Minibinder variants against a protein-tyrosine-phosphatase

The target was a protein-tyrosine-phosphatase from a Candidatus Competibacteraceae bacterium.

Target sequence: MFERILVLCTGNICRSPMATAVLHQRLQAKSQPADIRSAGIGAMTSHPAEEPAQALMRARGLDISSHRAQQVNHDLLRWAQLIFVMELYQRDAVLAMDPTLRGKVFLLGHWIGESIPDPYQQEQAAYEKALALIDHALDAWMDKL

Starting binder sequence: DEEKAERLLKKLVSKLKERGVSISLEDLKEIVEVFPYKSPEDRFNILFNFVRIYGPHLSDEEIRELVEDFFKQL

This is the structural model for those sequences.
């Protein structure tokens, strides 16, 4: 049972806030609550999630309006039992901070062989595509969590 | 020594495969390489959680026995 999960992207305003909300909802539906936090490897610290991300979450009955971006740090990395990243360069950045995290850092899209591209400063369709990939990736994770 | 650790890892790979868990020797080597920087408790949890991710069909007791046996022989 994973009880502490950290979800990372770069800015912590697009992908990781959505992924965190969807994962939390899915684990709650399985009666397997976890403490799920998110951060960025180059966070837009204190910024809310981007409006397209908030809109997509509202369409699912999920409210991420209180989210504020935070910079990943060693305390968060040590706190986590499992760390999700969206792209390989983010995994490399995490392991450069602490190489001993090997074994608990995974691409969210690991089982589907996909990265999850950054929709930042792109059209609504880019956010929809990123969310669809997040859903697909999480479908493959749910029997492992 | 290095040869003993690799032999024990190969044995663990084989035991996992018998139980339908596919983890490569290389992945396990990479995990064991971090152990000198971890407490005994952290080493156990790292390996336990890694096996659980690849073998979600195994019970916690089954995984615990495999991991404990590995560390007992190391």
């Amino acid at each position: 049972m994973f009880e502490r999960i950290l979800v990372l992207c770069t800015g912590n305003i697009c992908r990781s806030p959505m992924a965190t909300a969807v994962l939390h909802q899915r684990l709650q539906a399985k009666s397997q609550p976890a403490d799920i936090r998110s951060a960025g490897i180059g966070a837009m610290t204190s910024h809310p999630a981007e409006e397209p991300a908030q809109a997509l979450m509202r369409a699912r009955g999920l409210d991420i309006s209180s989210h504020r971006a935070q910079q990943v740090n060693h305390d968060l990395l040590r706190w986590a039992q499992l760390i999700f990243v969206m792209e390989l360069y983010q995994r490399d950045a995490v392991l450069a901070m602490d190489p001993t995290l090997r074994g608990k850092v995974f691409l969210l899209g690991h089982w589907i062989g996909e990265s999850i591209p950054d929709p930042y400063q792109q059209e609504q369709a880019a956010y929809e595509k990123a969310l669809a990939l997040i859903d697909h990736a999480l479908d493959a994770w749910m029997d492992k969590l | 020594d290095e040869e003993k650790a690799e032999r024990l890892l190969k044995k663990l790979v084989s035991k996992l495969k018998e139980r339908g868990v596919s983890i490569s020797l290389e992945d396990l080597k990479e995990i064991v390489e971090v152990f000198p920087y971890k407490s005994p408790e952290d080493r156990f949890n790292i390996l336990f959680n890694f096996v659980r991710i690849y073998g979600p069909h195994l019970s916690d007791e089954e995984i615990r026995e495999l991991v404990e046996d590995f560390f007992k022989q190391l």

All structures and outcomes here came from computed predictions, and no affinity was measured.

The first variant, D27E+V34Q, was predicted to strengthen binding. Both swaps lay in the binder's second helix. V34 had rested against target T100, and the longer glutamine reached target P99 as well, while binder I31 gained a contact with target R102. Position 27 had no lasting contact as either aspartate or glutamate. The extra reach of Q34 was a plausible cause, though the swaps were not tested separately. This variant became the parent, the design on which further swaps were made.

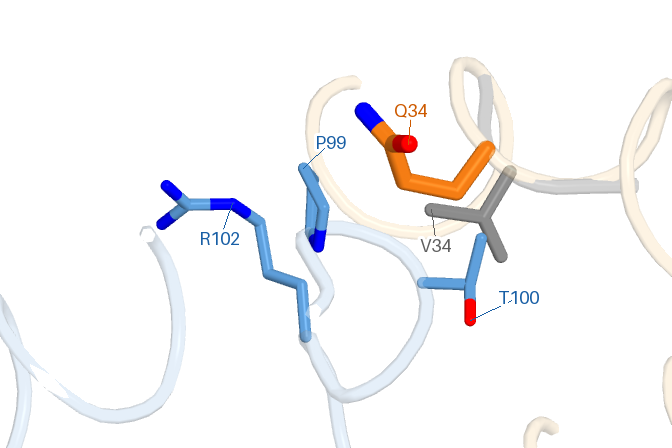
V34Q near target P99, T100 and R102, with the old side chain in gray, the new one in orange and target residues in blue. Only one of the repeated predictions is pictured each time, with dashes for its possible hydrogen bonds; the discussion ignores those that don't recur across predictions.

F50V+Y54H was predicted to weaken binding sharply. In the parent's third helix, F50 lay against target G103 and F106, while Y54 met target F106 and W111 and hydrogen-bonded to target H110. The variant could not be placed reliably on the target. Shrinking both side chains probably left this largely aromatic patch poorly covered, and the parent was kept.

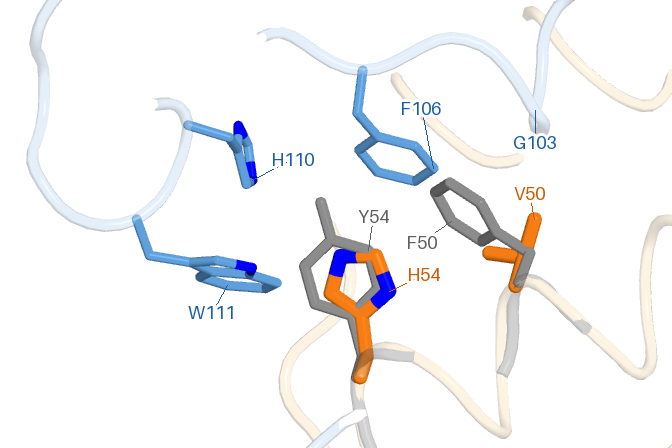
F50V and Y54H laid onto the parent's pose, beside target G103, F106, H110 and W111.

For F50Y+Y54V, the prediction was much weaker binding, with no dependable bound arrangement. Tyrosine preserved a ring at binder position 50, but valine at 54 had neither the ring that had met target F106 and W111 nor a group able to hydrogen-bond to H110. That made Y54V the likelier culprit, although this pair alone could not settle it.

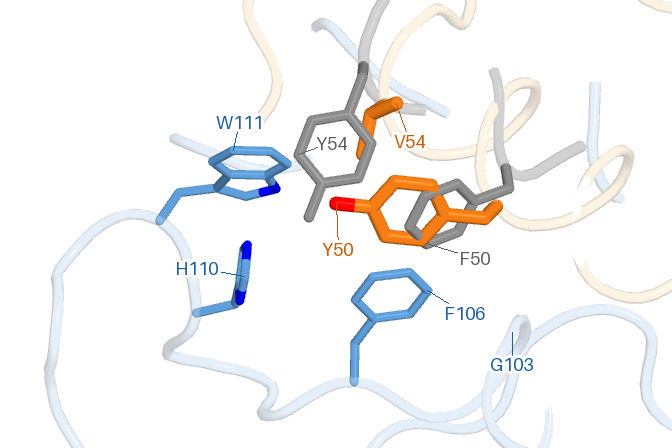
F50Y and Y54V with target G103, F106, H110 and W111.

I31V+F50Y left predicted binding about the same. Binder Y50 covered target G103 and F106 as phenylalanine had. In the second helix, the shorter V31 kept target G103 but lost R102, and binder I46 picked up a contact with G103. Tyrosine therefore seemed acceptable at 50, adding to the suspicion against Y54V in the previous variant. Neither swap was carried forward.

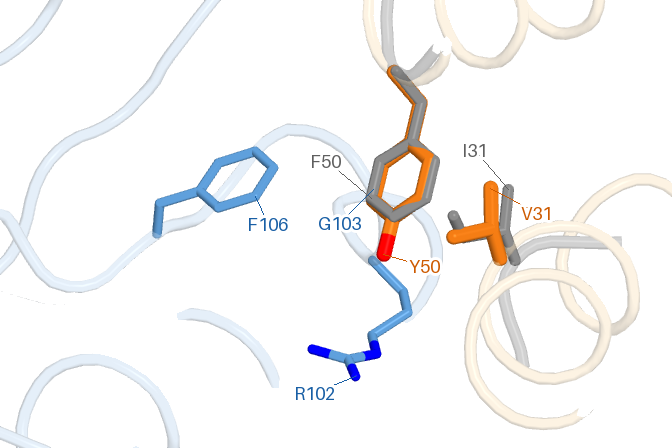
I31V and F50Y beside target R102, G103 and F106.

A large drop in predicted binding followed Q34W+R52M. Binder W34 still lay against target P99 and T100, but nearby binder Y37 lost its contact with T100. In the third helix, R52 had touched target M1, whereas methionine met target F2 instead. The bulky tryptophan may have crowded its neighbors, or the arginine's charge may have mattered, but these modest contact changes did not explain so large a loss.

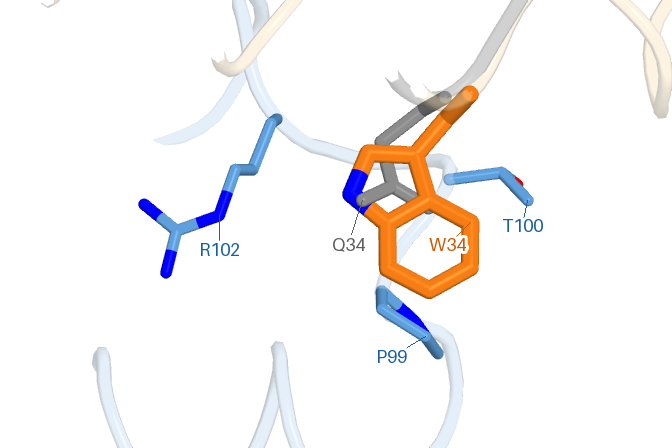
Q34W next to target P99, T100 and R102.

Q34T+Y54W was also predicted to weaken binding greatly, and the model found no convincing placement for the binder. Threonine was shorter than the glutamine that had spanned target P99 and T100. Tryptophan kept binder position 54 aromatic, but with a wider ring system and no hydroxyl to offer target H110. Either change could have spoiled the fit, and both were dropped.

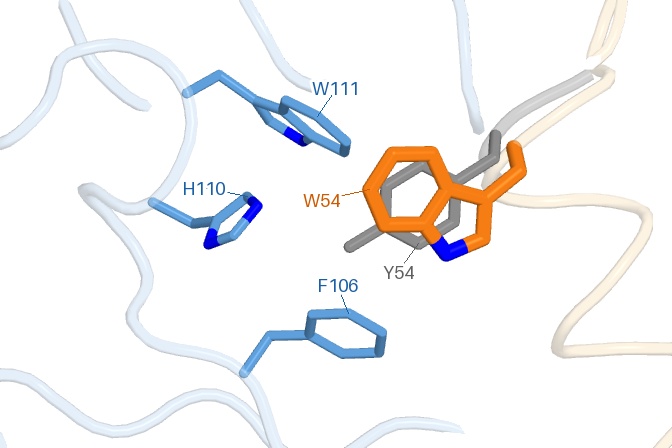
Y54W among target F106, H110 and W111.

On its own, F50S was enough to weaken predicted binding severely, leaving the binder's position on the target uncertain. Glycine has no side chain, so target G103 offered a flat stretch of backbone beside F106 for the binder's phenyl ring to lie on. A small, polar serine presumably could not cover that surface. This single swap showed how heavily the modelled interface depended on position 50.

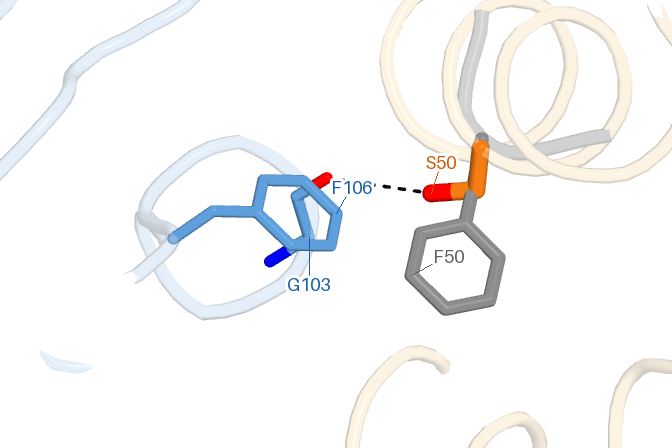
F50S facing target G103 and F106.

E30L was predicted to strengthen binding. In the binder's second helix, E30 had both leaned on target R102 and formed a salt bridge with it. Leucine gave up the charge pairing and kept the close contact. Arginine has a hydrocarbon stretch below its charged tip, and covering that with a nonpolar side chain may have been worth more than a salt bridge competing with water. The E30L variant became the parent.

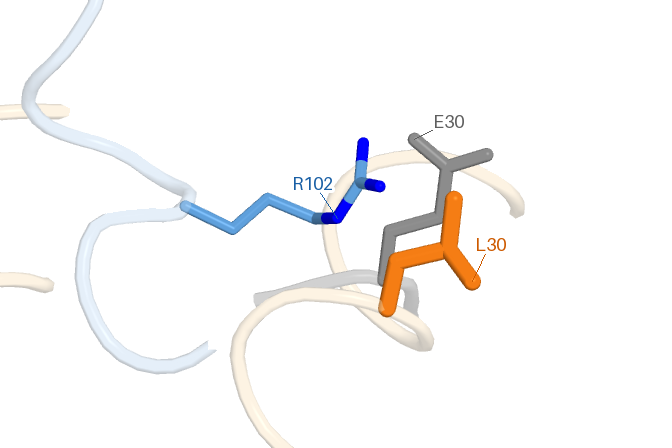
E30L alongside target R102.

With I31L+F50L, predicted binding weakened. Binder L31 only grazed target R102 and G103, and L50 only grazed G103 and F106, where the parent's residues had sat snugly. Binder K38 also shifted its hydrogen bond on target T100 to that residue's backbone. Both swaps were hydrophobic, so the looser contacts suggested that shape mattered around G103 as well. The parent stayed as it was.

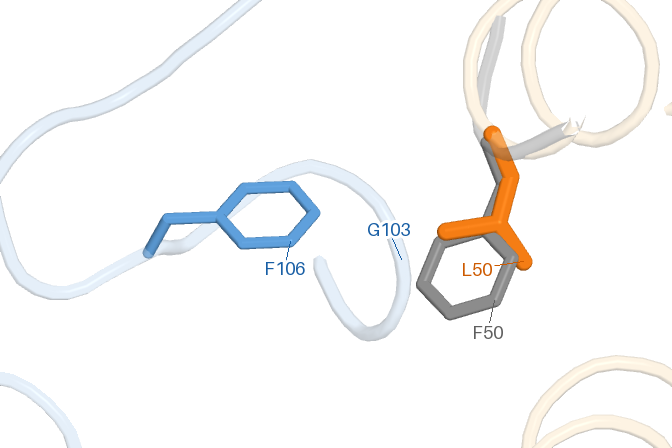
F50L over target G103 and F106.

Y37R made no appreciable difference to predicted binding. Binder Y37, in the loop after the second helix, only brushed target T100 in this parent, and arginine made fuller contact with it. The added contact brought no evident gain, perhaps because it lay at the rim of the interface. Tyrosine was retained.

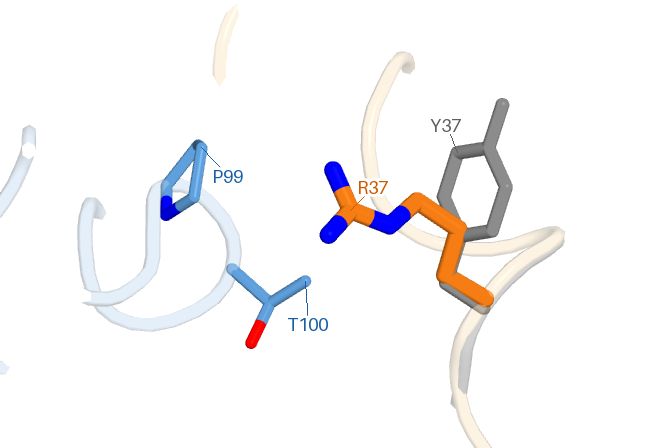
Y37R near target P99 and T100.

I53W was predicted to weaken binding drastically. From the binder's third helix, I53 had nestled among target F2, F106, W111 and W141. With tryptophan there, no trustworthy complex emerged. The aromatic cluster apparently accommodated a compact, branched side chain but had no room for a rigid double ring, so the swap was discarded.

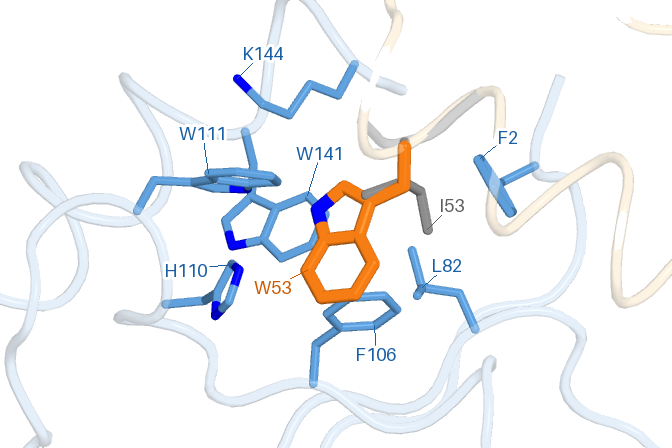
I53W laid onto the parent's pose, among target F2, L82, F106, H110, W111, W141 and K144.

Binding was predicted to be far weaker with K38R+F50T. The binder's loop residue K38 had touched and hydrogen-bonded to target T100. Arginine kept those interactions and added a hydrogen bond to the T100 backbone, but brought its positive charge close to target K104. Binder T50 lost target F106 and scarcely reached G103. Given the F50S result, the missing ring could have accounted for the loss, with charge repulsion possibly adding to it.

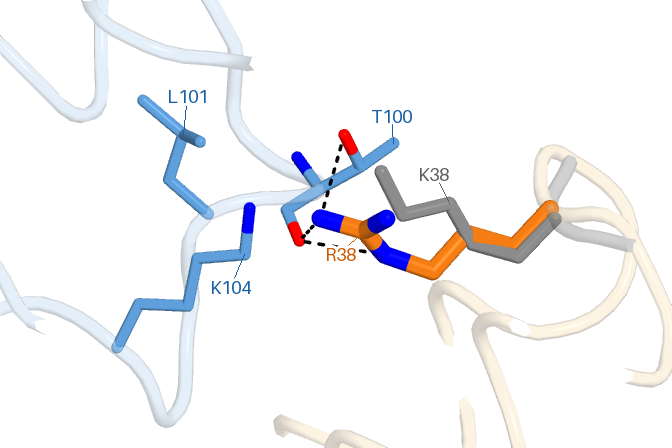
K38R with target T100, L101 and K104.

F50G likewise caused a steep fall in predicted binding. Glycine at binder position 50 made no lasting contact with the target, and the binder shifted. Its I31 came away from target R102 and G103, and its Q34 from target P99, while its P56 gained a contact with target D143. The F50 ring thus seemed to help seat the second helix too. Glycine's flexibility may also have unsettled the third helix.

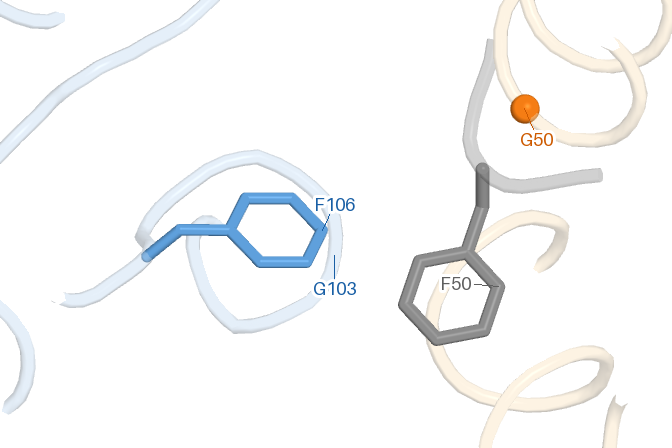
F50G opposite target G103 and F106.

The pair Y37T+R52L was predicted to weaken binding substantially, and no reliable docking was found. In the parent, binder Y37 had only skimmed target T100, and binder R52 had rested against target M1. This was another poor outcome for a variant with a nonpolar residue at 52, hinting that the arginine was useful. Each came with a second swap, however, so the cause remained open.

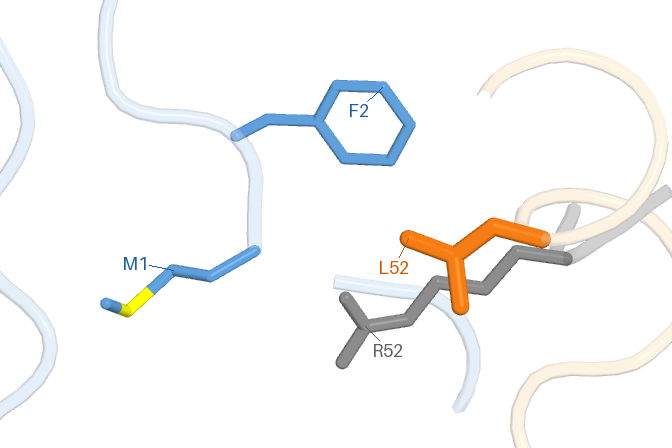
R52L beside target M1 and F2.

P56S+D60E was predicted to strengthen binding. In the loop after the binder's third helix, serine kept the contact that proline had made with target K144. In the fourth helix, D60 had made no persistent contact, while the longer glutamate just reached target M1. Binder R52 also gained a contact with target F2. A more flexible loop or the added reach may have helped this end of the binder settle. Both swaps passed into the new parent.

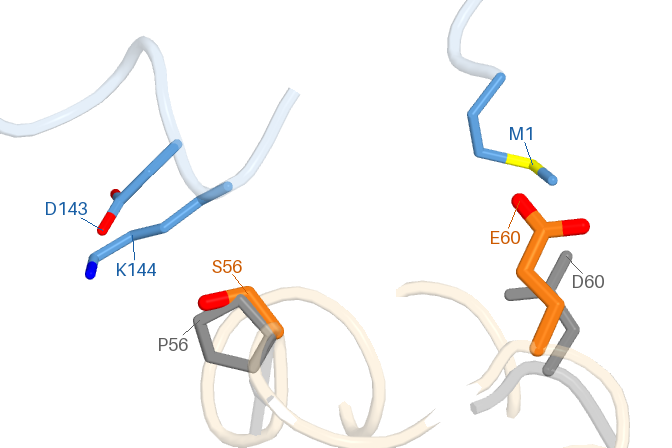
P56S and D60E with target M1, D143 and K144.

F48A+I53F made predicted binding much weaker and left the bound arrangement unresolved. Binder F48, in the third helix, had no regular contact with the target, but cutting it to alanine could have disturbed the binder's own packing. Phenylalanine at 53 put a ring where isoleucine had fitted among target F2, F106, W111 and W141. Crowding would agree with the I53W result, although the two swaps could not be disentangled.

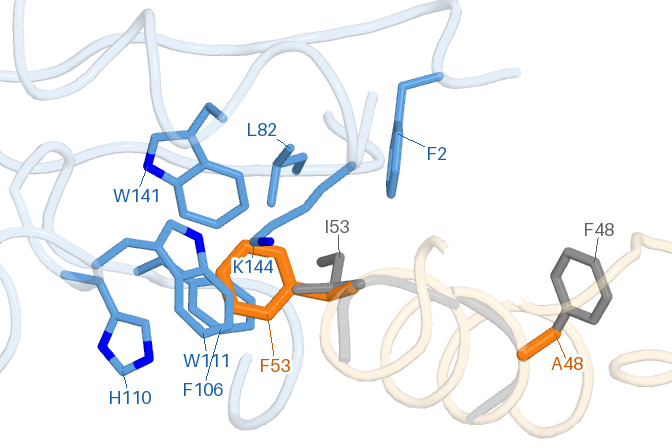
F48A and I53F laid onto the parent's pose, with target F2, L82, F106, H110, W111, W141 and K144.

Predicted binding was essentially unchanged by Y37K. The lysine in the binder's loop lay more fully against target T100 than tyrosine had, and binder I46 gained a contact with target K104. As with arginine, a long, positively charged side chain was tolerated here without a clear benefit, and the swap was not kept.

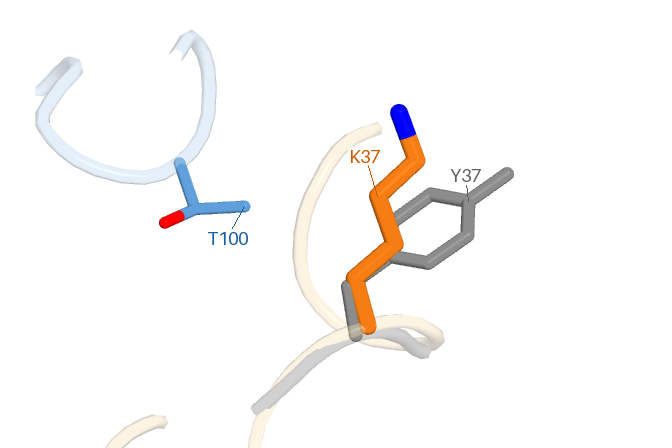
Y37K next to target T100.

The swap K38M was predicted to strengthen binding. In the same binder loop, methionine stayed against target T100 but gave up the hydrogen bond that lysine had made. An uncharged side chain of similar length may have been easier to bury there, and it removed a positive charge from a region that held target R102 and K104. As with E30L, a nonpolar contact outperformed a polar interaction in the model. This variant became the parent.

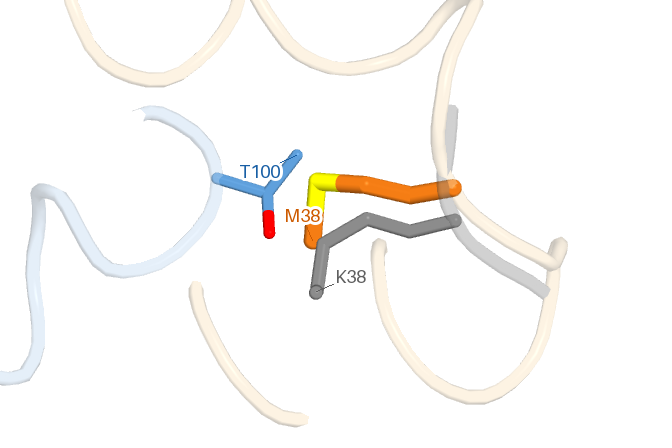
K38M against target T100.

K17R+Y37K had little effect on predicted binding. Position 17, in the binder's first helix, stayed clear of the target as either lysine or arginine. Binder K37 again made closer contact with target T100 than tyrosine did, and again no gain followed. The parent was retained.

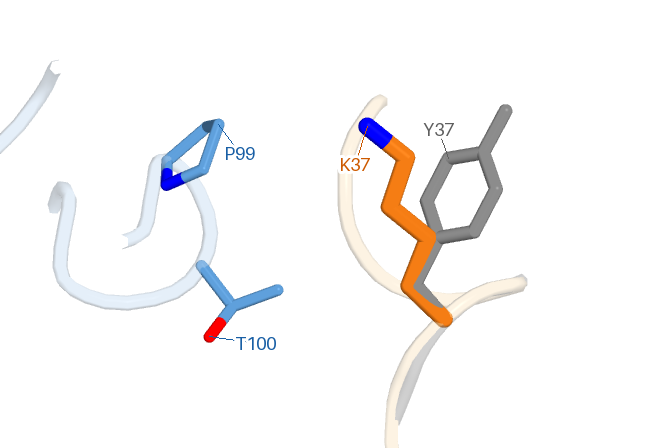
Y37K beside target P99 and T100.

The best design overall was the parent carrying D27E+E30L+V34Q+K38M+P56S+D60E. It was predicted to bind far more strongly than the starting binder, and its interface was modelled with confidence. In that model, binder S56 hydrogen-bonded to the backbone of target D143, and binder E60 to the backbone of target M1.

Final binder sequence: DEEKAERLLKKLVSKLKERGVSISLEELKLIVEQFPYMSPEDRFNILFNFVRIYGSHLSEEEIRELVEDFFKQL

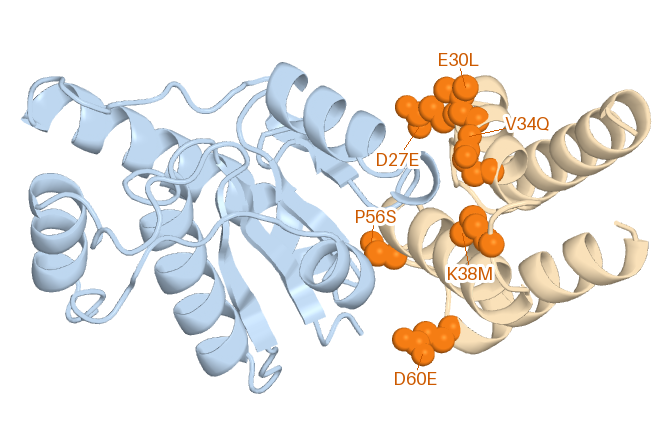
The whole final complex, with the target in pale blue, the binder in pale orange and side chains that differ from the start as orange spheres.

The predictions favored an interface built on the binder's third helix. Position 50 called for an aromatic ring over target G103 and F106, with phenylalanine retained and tyrosine apparently tolerated. Position 53 suited a compact isoleucine among target F2, F106, W111 and W141. Tyrosine at 54 combined packing against target F106 and W111 with a hydrogen bond to H110. Every variant that replaced Y54 or R52 fared much worse, though neither was ever changed alone.

Around that core, the predictions favored uncharged side chains along target P99 to K104: leucine at binder position 30 against target R102, isoleucine at 31 against R102 and G103, and methionine at 38 against T100, supported by binder I46 on target L101, G103 and K104. Binder Q34, S56 and E60 supplied polar contacts at the edges, though each arrived as part of a pair. Position 37 accepted tyrosine, lysine or arginine about equally. The changes the predictions most clearly disfavored were small side chains at binder position 50 and bulky rings at 53.